# Mutating a nanobody against a PilZ domain protein

The target is a PilZ domain-containing protein from Rhizobiaceae, possibly one domain of a longer chain. Its binding site spans several strands and nearby loops, mixing nonpolar surface with histidines and arginines.

Target sequence: MSMVMHLAEAKPGKLTTSYKHYYIERPCRILVVGQHLKTKTKYQCLLRHISIGGAMVDFNAHILLPAHFFLQIDGFQEEIGCSQVHRHNSELGVRFNMQLAPEFLSRLIRMNFTSGLI

Starting nanobody: QVQLVESGGGLVQAGDSLRLSCAASGRTNSLLEMAWFRQAPGKEREFVAAINRVFESIYYADSVRGRFTISKDNAKNTVNLRMNSLKSEDTAIYYCAASPRFLRDDSFRPGEFNYWGQGTQVTVSS

In silico complex, binder last:
Amino acid sequence: MSMVMHLAEAKPGKLTTSYKHYYIERPCRILVVGQHLKTKTKYQCLLRHISIGGAMVDFNAHILLPAHFFLQIDGFQEEIGCSQVHRHNSELGVRFNMQLAPEFLSRLIRMNFTSGLI
Amino acid sequence: QVQLVESGGGLVQAGDSLRLSCAASGRTNSLLEMAWFRQAPGKEREFVAAINRVFESIYYADSVRGRFTISKDNAKNTVNLRMNSLKSEDTAIYYCAASPRFLRDDSFRPGEFNYWGQGTQVTVSS
């Protein structure tokens, strides 16, 4: 397995799949809603990897985040609901509360390939 | 500051099923890649299965694909290995392993994993 691959369990009664993830570099923001829903605090971050179900971003290691927040990727208006699942140094791993629309993911990848892959 | 503890090993007959569990404690939110390895007597430690906690990517060694299933329980910080259709060649010590780093290659070598459990014995008799 020399690359990230889409793997499926091919036996009756149980199917397990690998989600393909993509390497990208794109500015994003983390949006944290205050306790009384009065304000949103916005933090800059950098998207590094994304799949239909989750993402890895670079984020300031010294800022504490709640378990849940929103991610907004530059160039897109969608506020993506997220759950924090991993923090190591500046790496922040999140799962999306709902899978991304495949069309959204495809568009994001195409835009990043055109503008960010040189 | 991460501890991994395996459980669920034992003696079973060929064709039986067995479920292994790996419980993680300590700074578990730092863990990204979790895996099962096994080591049979006289052999090198070999990869069995892995799961990524963020992307839920799942990988299997060819020798276990279709028979073994890796899964995670985020609420309990556990990773499970359900082993169906066990064969005598599945006899080994099974180790849970974890890495805080994203593994870019599809090669899951023991040296890529920072944390290890002490292992649980699985013995499959014919």

All structures here are modeled, so every effect on binding is a prediction rather than a measurement. Residues are numbered sequentially along each chain, without an antibody scheme.

Initially, the nanobody's CDR2 loop lies across target Met56, with CDR1 and CDR3 touching nearby histidines. Each step mutates the reference, the best nanobody so far, and its mutations carry forward only if the variant ranks higher.

## Step 1: leucine 32 to tyrosine, phenylalanine 55 to valine, serine 57 to tryptophan, tyrosine 59 to methionine

In CDR1, Leu32 rests against target Met56 and His86. In CDR2, Phe55 covers a broad target patch including His21, His49 and Met56, while Ser57 and Tyr59 make little or no contact.

The variant ranks far lower and cannot be placed reliably. Valine may underfill the patch, or the larger rings at 32 and 57 may crowd the interface.

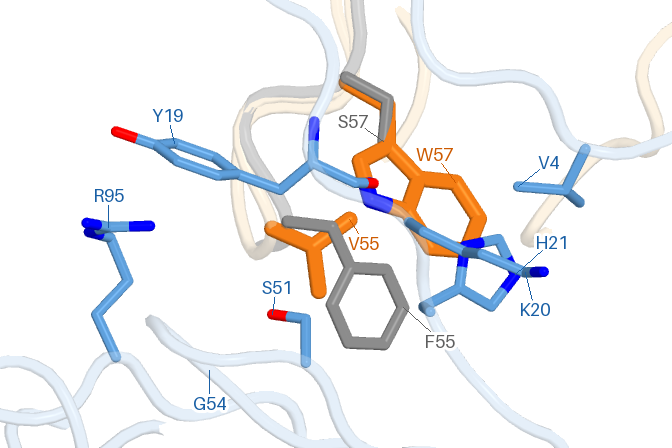
Phenylalanine 55 to valine and serine 57 to tryptophan, overlaid on the reference pose near target His21 and Ser51, with old side chains gray, new ones orange and target residues blue. Throughout, dashed lines are the polar contacts of just the one model drawn; the text counts only contacts that most of the models share.

## Step 2: phenylalanine 55 to proline, isoleucine 58 to proline, phenylalanine 102 to arginine

Phe55 and CDR3's Phe102 both contact target His21 and His49, while Ile58 grazes the target loop around Thr17.

The calculation strongly disfavors this set and finds no dependable binding mode. Prolines restrict the backbone and could distort CDR2.

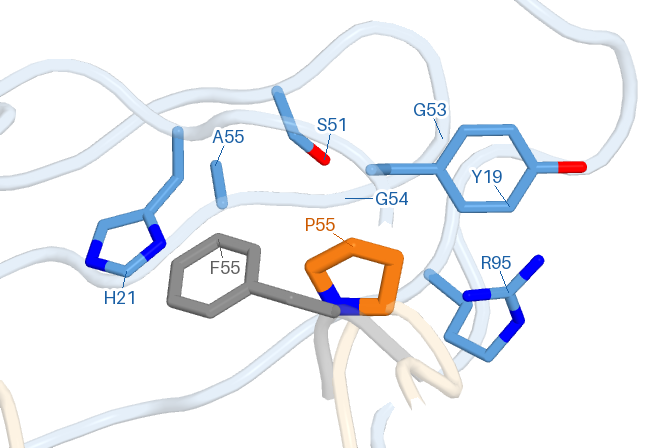
Phenylalanine 55 to proline, overlaid on the reference pose near target His21 and Ser51.

## Step 3: phenylalanine 55 to isoleucine, isoleucine 58 to leucine, phenylalanine 102 to glutamate, proline 110 to alanine

Both rings lying against target His21 and His49 are replaced, along with the lightly engaged Ile58 and CDR3's Pro110, which has no lasting contact.

This variant ranks higher and becomes the reference. In a shifted pose, Ile55 keeps most of the old patch, and its backbone hydrogen-bonds to target Ser51. Leu58 pairs backbones with target Thr17. Glu102 hydrogen-bonds to target His49 and, through its backbone, Glu91. Ala110 stays free. The added polar bonds may explain the gain, though no mutation is tested alone.

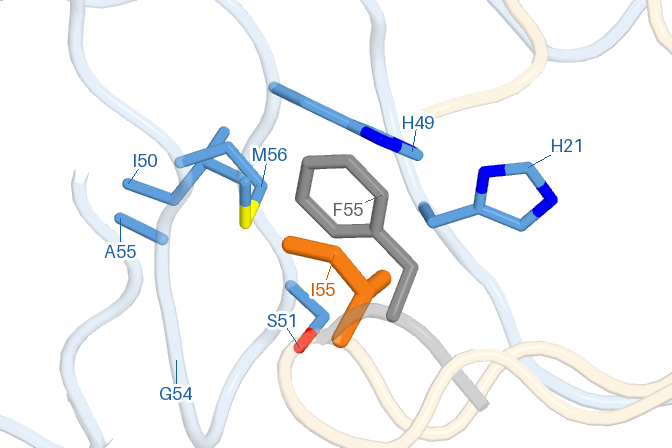
Phenylalanine 55 to isoleucine among target His21, His49, Ile50 and Met56.

## Step 4: serine 57 to leucine, glutamate 102 to serine, arginine 104 to aspartate, aspartate 106 to phenylalanine

Ser57 now touches target His21. In CDR3, Glu102 bonds to target His49, Asp106 bonds to target Tyr23, and Arg104 sits near the similarly charged target Arg48.

These mutations are predicted to destabilize the complex greatly, leaving its geometry uncertain. Serine may be too short to replace Glu102, outweighing any relief of charge repulsion.

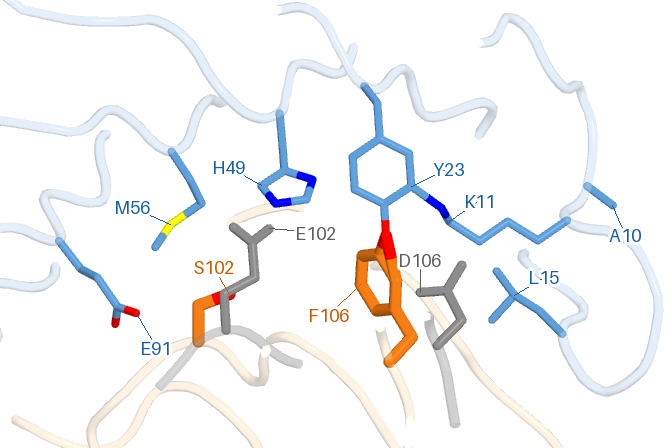
Aspartate 106 to phenylalanine and glutamate 102 to serine, with target Tyr23 and His49.

## Step 5: leucine 32 to glutamate, tyrosine 59 to phenylalanine, leucine 103 to glutamine, serine 107 to glycine

Leu32 still meets target Met56 and His86. Tyr59 and Leu103 skim target Tyr23, and Ser107 has no regular partner.

The design falls far below the reference, with no trustworthy pose. A charge beside the target's methionine is one plausible cost.

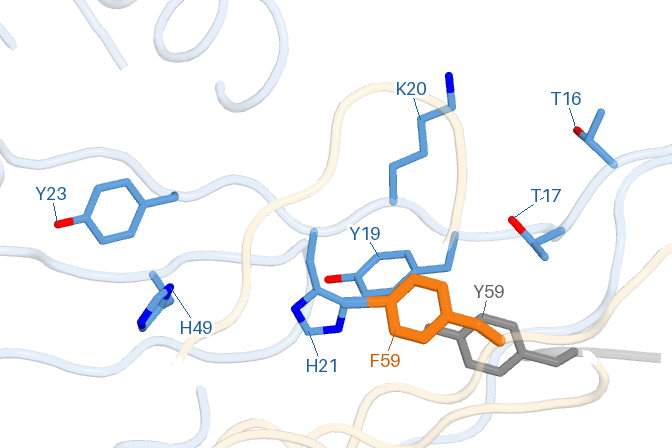
Tyrosine 59 to phenylalanine near target His21 and Tyr23.

## Step 6: leucine 32 to phenylalanine, valine 54 to tyrosine, proline 100 to valine, aspartate 106 to glutamine

Leu32 and Val54 share target Met56 and His86. Pro100 leans on target His88 and bonds through its backbone to His86, while Asp106 reaches target Tyr23.

The combination is heavily disfavored, and its contacts are unresolved. Aromatic rings may not fit where the smaller leucine and valine sit.

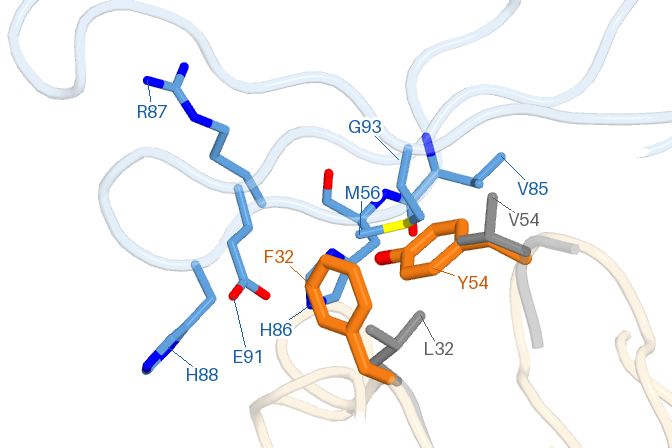
Valine 54 to tyrosine and leucine 32 to phenylalanine, overlaid on the reference pose near target Met56 and His86.

## Step 7: asparagine 29 to glutamate, serine 30 to histidine, glutamate 56 to tyrosine, aspartate 106 to leucine

Asn29 brushes target His86, which Ser30's backbone hydrogen-bonds. Glu56 forms a salt bridge with target Arg95, and Asp106 bonds to target Tyr23.

The result ranks much lower, without a settled orientation. Losing the salt bridge is a likely contributor, since tyrosine is uncharged.

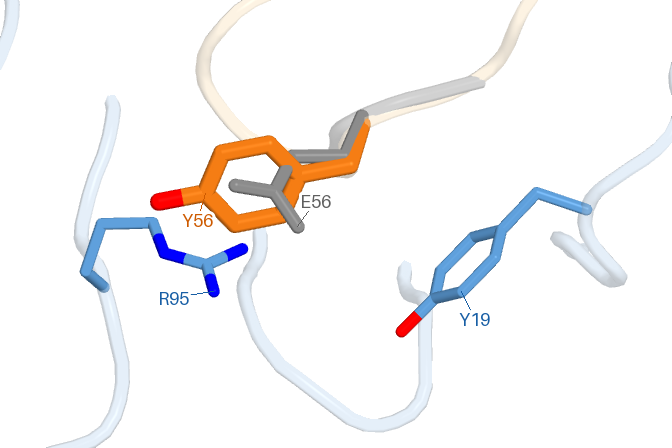
Glutamate 56 to tyrosine, overlaid on the reference pose beside target Tyr19 and Arg95.

## Step 8: asparagine 29 to arginine, aspartate 105 to arginine, aspartate 106 to arginine

Asn29 lies at the interface rim, Asp105 has no stable partner, and Asp106 holds its bond to target Tyr23.

The calculation favors this variant, making it the reference. Arg29 and Arg105 only graze the target, and Arg106 loses the hydrogen bond, which therefore appears dispensable. The nanobody becomes more positive, but the contacts do not explain the gain.

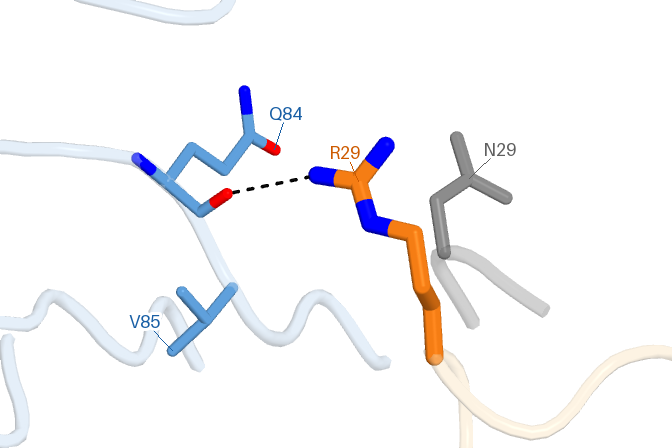
Asparagine 29 to arginine near target Gln84 and Val85.

## Step 9: leucine 32 to phenylalanine, arginine 53 to tyrosine, leucine 58 to tyrosine, glutamate 102 to valine

Leu32 contacts target Met56, and Leu58 lies along target Thr17 and Ser18. Arg53 hydrogen-bonds to the backbone of target Val85, and Glu102 to target His49.

A large destabilization is predicted, and no clear pose emerges. Valine cannot make glutamate's side-chain bond, and a ring at 32 may again be too bulky.

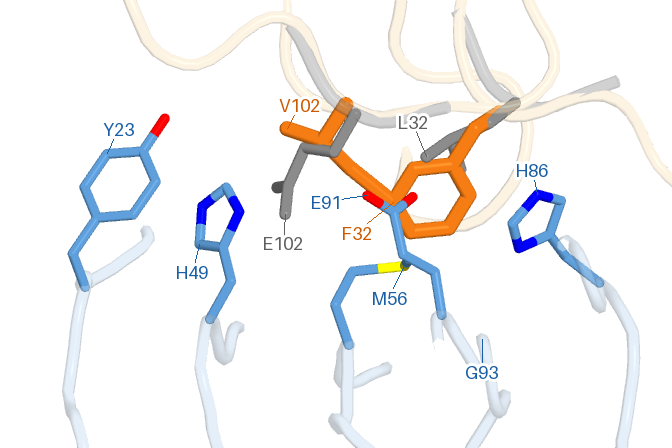
Glutamate 102 to valine and leucine 32 to phenylalanine, overlaid on the reference pose near target His49 and Met56.

## Step 10: leucine 32 to phenylalanine, isoleucine 55 to methionine, tyrosine 59 to isoleucine, arginine 101 to glycine

Leu32 and Ile55 both press on target Met56, whereas Tyr59 and Arg101 make only glancing contacts.

This set ranks far lower, its placement uncertain. Every variant carrying Phe32 has fared poorly, suggesting a steric cost, although added flexibility from methionine or glycine could also matter.

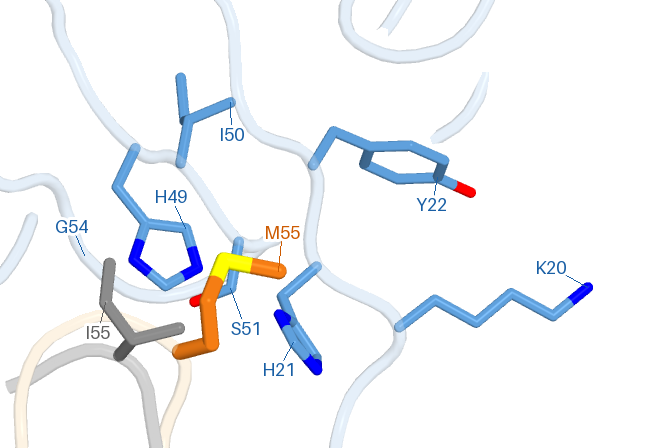
Isoleucine 55 to methionine, overlaid on the reference pose near target His21 and His49.

## Step 11: arginine 53 to lysine, isoleucine 55 to leucine, leucine 58 to lysine, arginine 105 to phenylalanine

Arg53 bonds to target Val85, Ile55 fills the patch by target His49, Leu58 meets target Ser18, and Arg105 skims target Tyr23.

The variant is strongly disfavored and yields no reliable contacts. Even conservative swaps alter reach and branching, which may matter at 53 and 55, but the other mutations could be responsible.

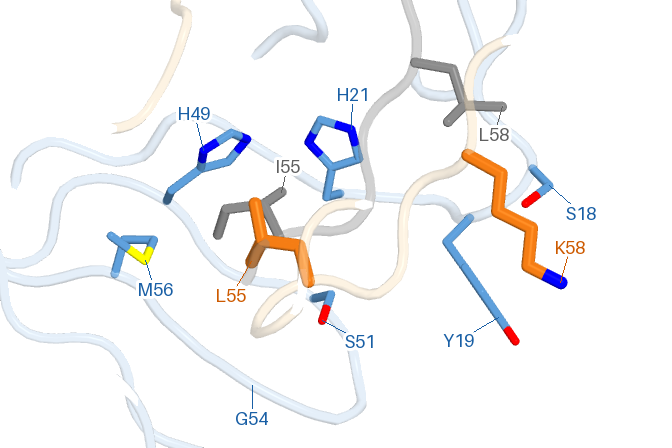
Isoleucine 55 to leucine and leucine 58 to lysine, with target Ser18, His21 and His49.

## Step 12: asparagine 52 to leucine, valine 54 to serine, glutamate 56 to valine, serine 57 to valine

Within CDR2, Val54 touches target Met56 and Gly93, Glu56 pairs with target Arg95, and Ser57 meets target His21. Asn52 has no persistent contact.

The ranking drops steeply, and the binding mode is undefined. Giving up both nonpolar packing and the salt bridge probably contributes.

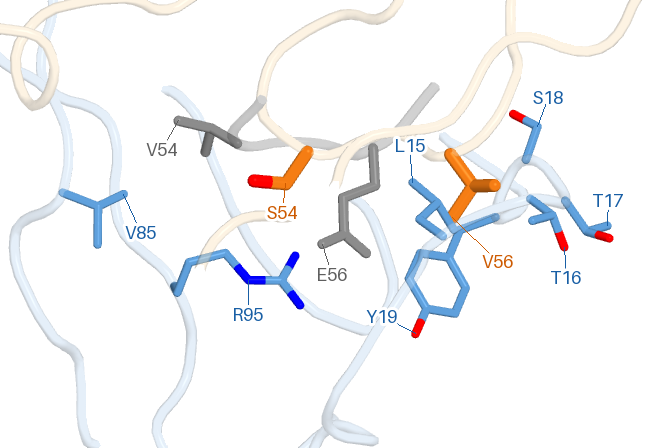
Valine 54 to serine and glutamate 56 to valine, overlaid on the reference pose near target Val85 and Arg95.

## Step 13: glutamate 33 to isoleucine, serine 57 to glycine, serine 107 to isoleucine, phenylalanine 113 to tyrosine

Of these residues, only Ser57 consistently touches the target, at His21.

The mutations are predicted to stabilize the complex and carry forward. Gly57 makes only light contact, and the other three remain unengaged. However, the pose shifts: Arg53 gains a hydrogen bond to target His86, Tyr59 gains one to target Tyr23, and Val54 reaches target Val85. Glycine may let CDR2 settle differently, though indirect effects of the other mutations are also possible.

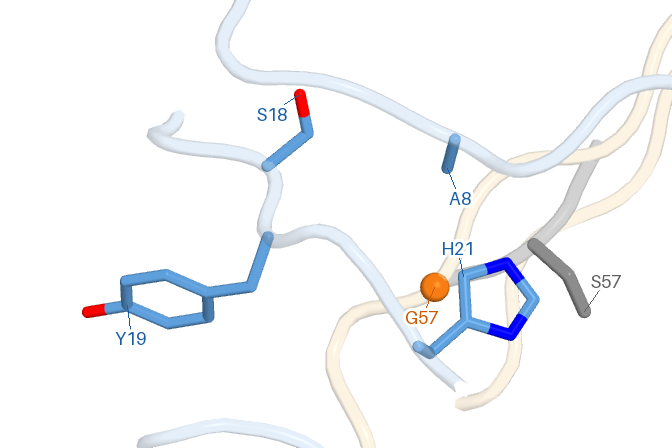
Serine 57 to glycine near target Tyr19 and His21.

## Step 14: serine 30 to asparagine, leucine 31 to glutamine, valine 54 to threonine, arginine 101 to leucine

Ser30 and Leu31 brush target His86, and Arg101 rests on target His88. Val54 nestles among target Met56, Val85, His86 and Gly93.

The calculation ranks this variant far lower and cannot position it with confidence. Threonine matches valine's shape, so its hydroxyl may be unwelcome in this largely nonpolar spot.

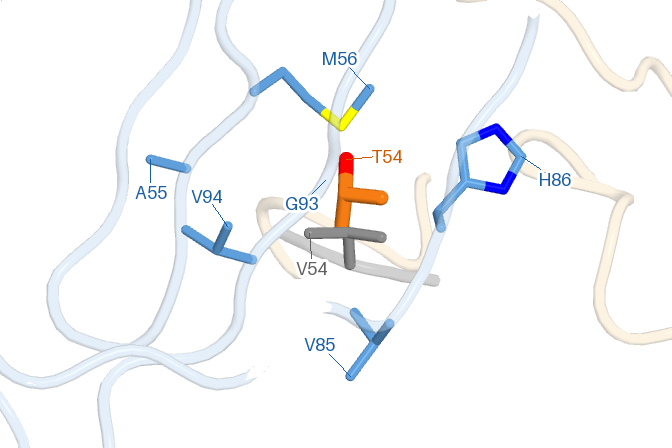
Valine 54 to threonine, overlaid on the reference pose near target Met56, Val85 and Gly93.

## Step 15: leucine 58 to histidine, tyrosine 59 to alanine, proline 100 to serine

Leu58 now contacts target Ala8 and His21, Tyr59 spans target His21 and Tyr23, and Pro100 engages target His86 and His88.

This combination is sharply disfavored, with no credible arrangement. Alanine removes tyrosine's ring and hydroxyl, while serine may loosen CDR3.

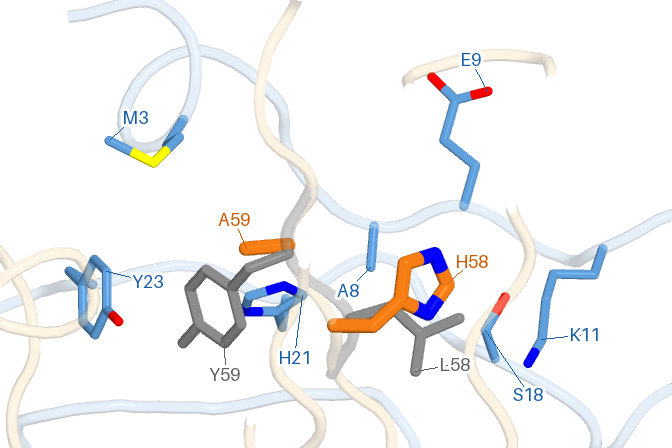
Leucine 58 to histidine and tyrosine 59 to alanine, overlaid on the reference pose near target Ala8, His21 and Tyr23.

## The resulting design

The best design is the step 13 variant, which also retains the mutations of steps 3 and 8. It ranks far above the start, with a confidently predicted interface.

Final nanobody: QVQLVESGGGLVQAGDSLRLSCAASGRTRSLLIMAWFRQAPGKEREFVAAINRVIEGLYYADSVRGRFTISKDNAKNTVNLRMNSLKSEDTAIYYCAASPRELRRRIFRAGEYNYWGQGTQVTVSS

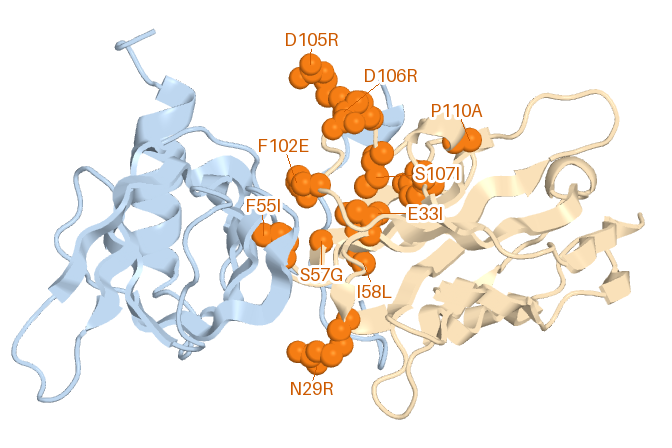
The final complex, with the target pale blue, the nanobody pale orange and side chains that differ from the start as orange spheres.

## What this target wants from a binder

The predictions favor an aliphatic core of Leu32, Val54 and Ile55 around target Met56. Phenylalanine also fits at 55, but every replacement at 32 or 54 belongs to a much poorer variant.

Around that core, they favor matched polar partners: Glu56 for target Arg95, Arg53 for target Val85 and His86, Glu102 for target His49, and Tyr59 for target Tyr23. Leu58 adds packing and a backbone bond, Pro100 and Arg101 cover target His88, and position 57 does best when small.

The calculations argue against aromatic or polar residues at 32 and 54, bulk at 57, prolines at 55 and 58, and loss of the salt bridge. Because mutations always come in groups, these preferences remain inferences about each position.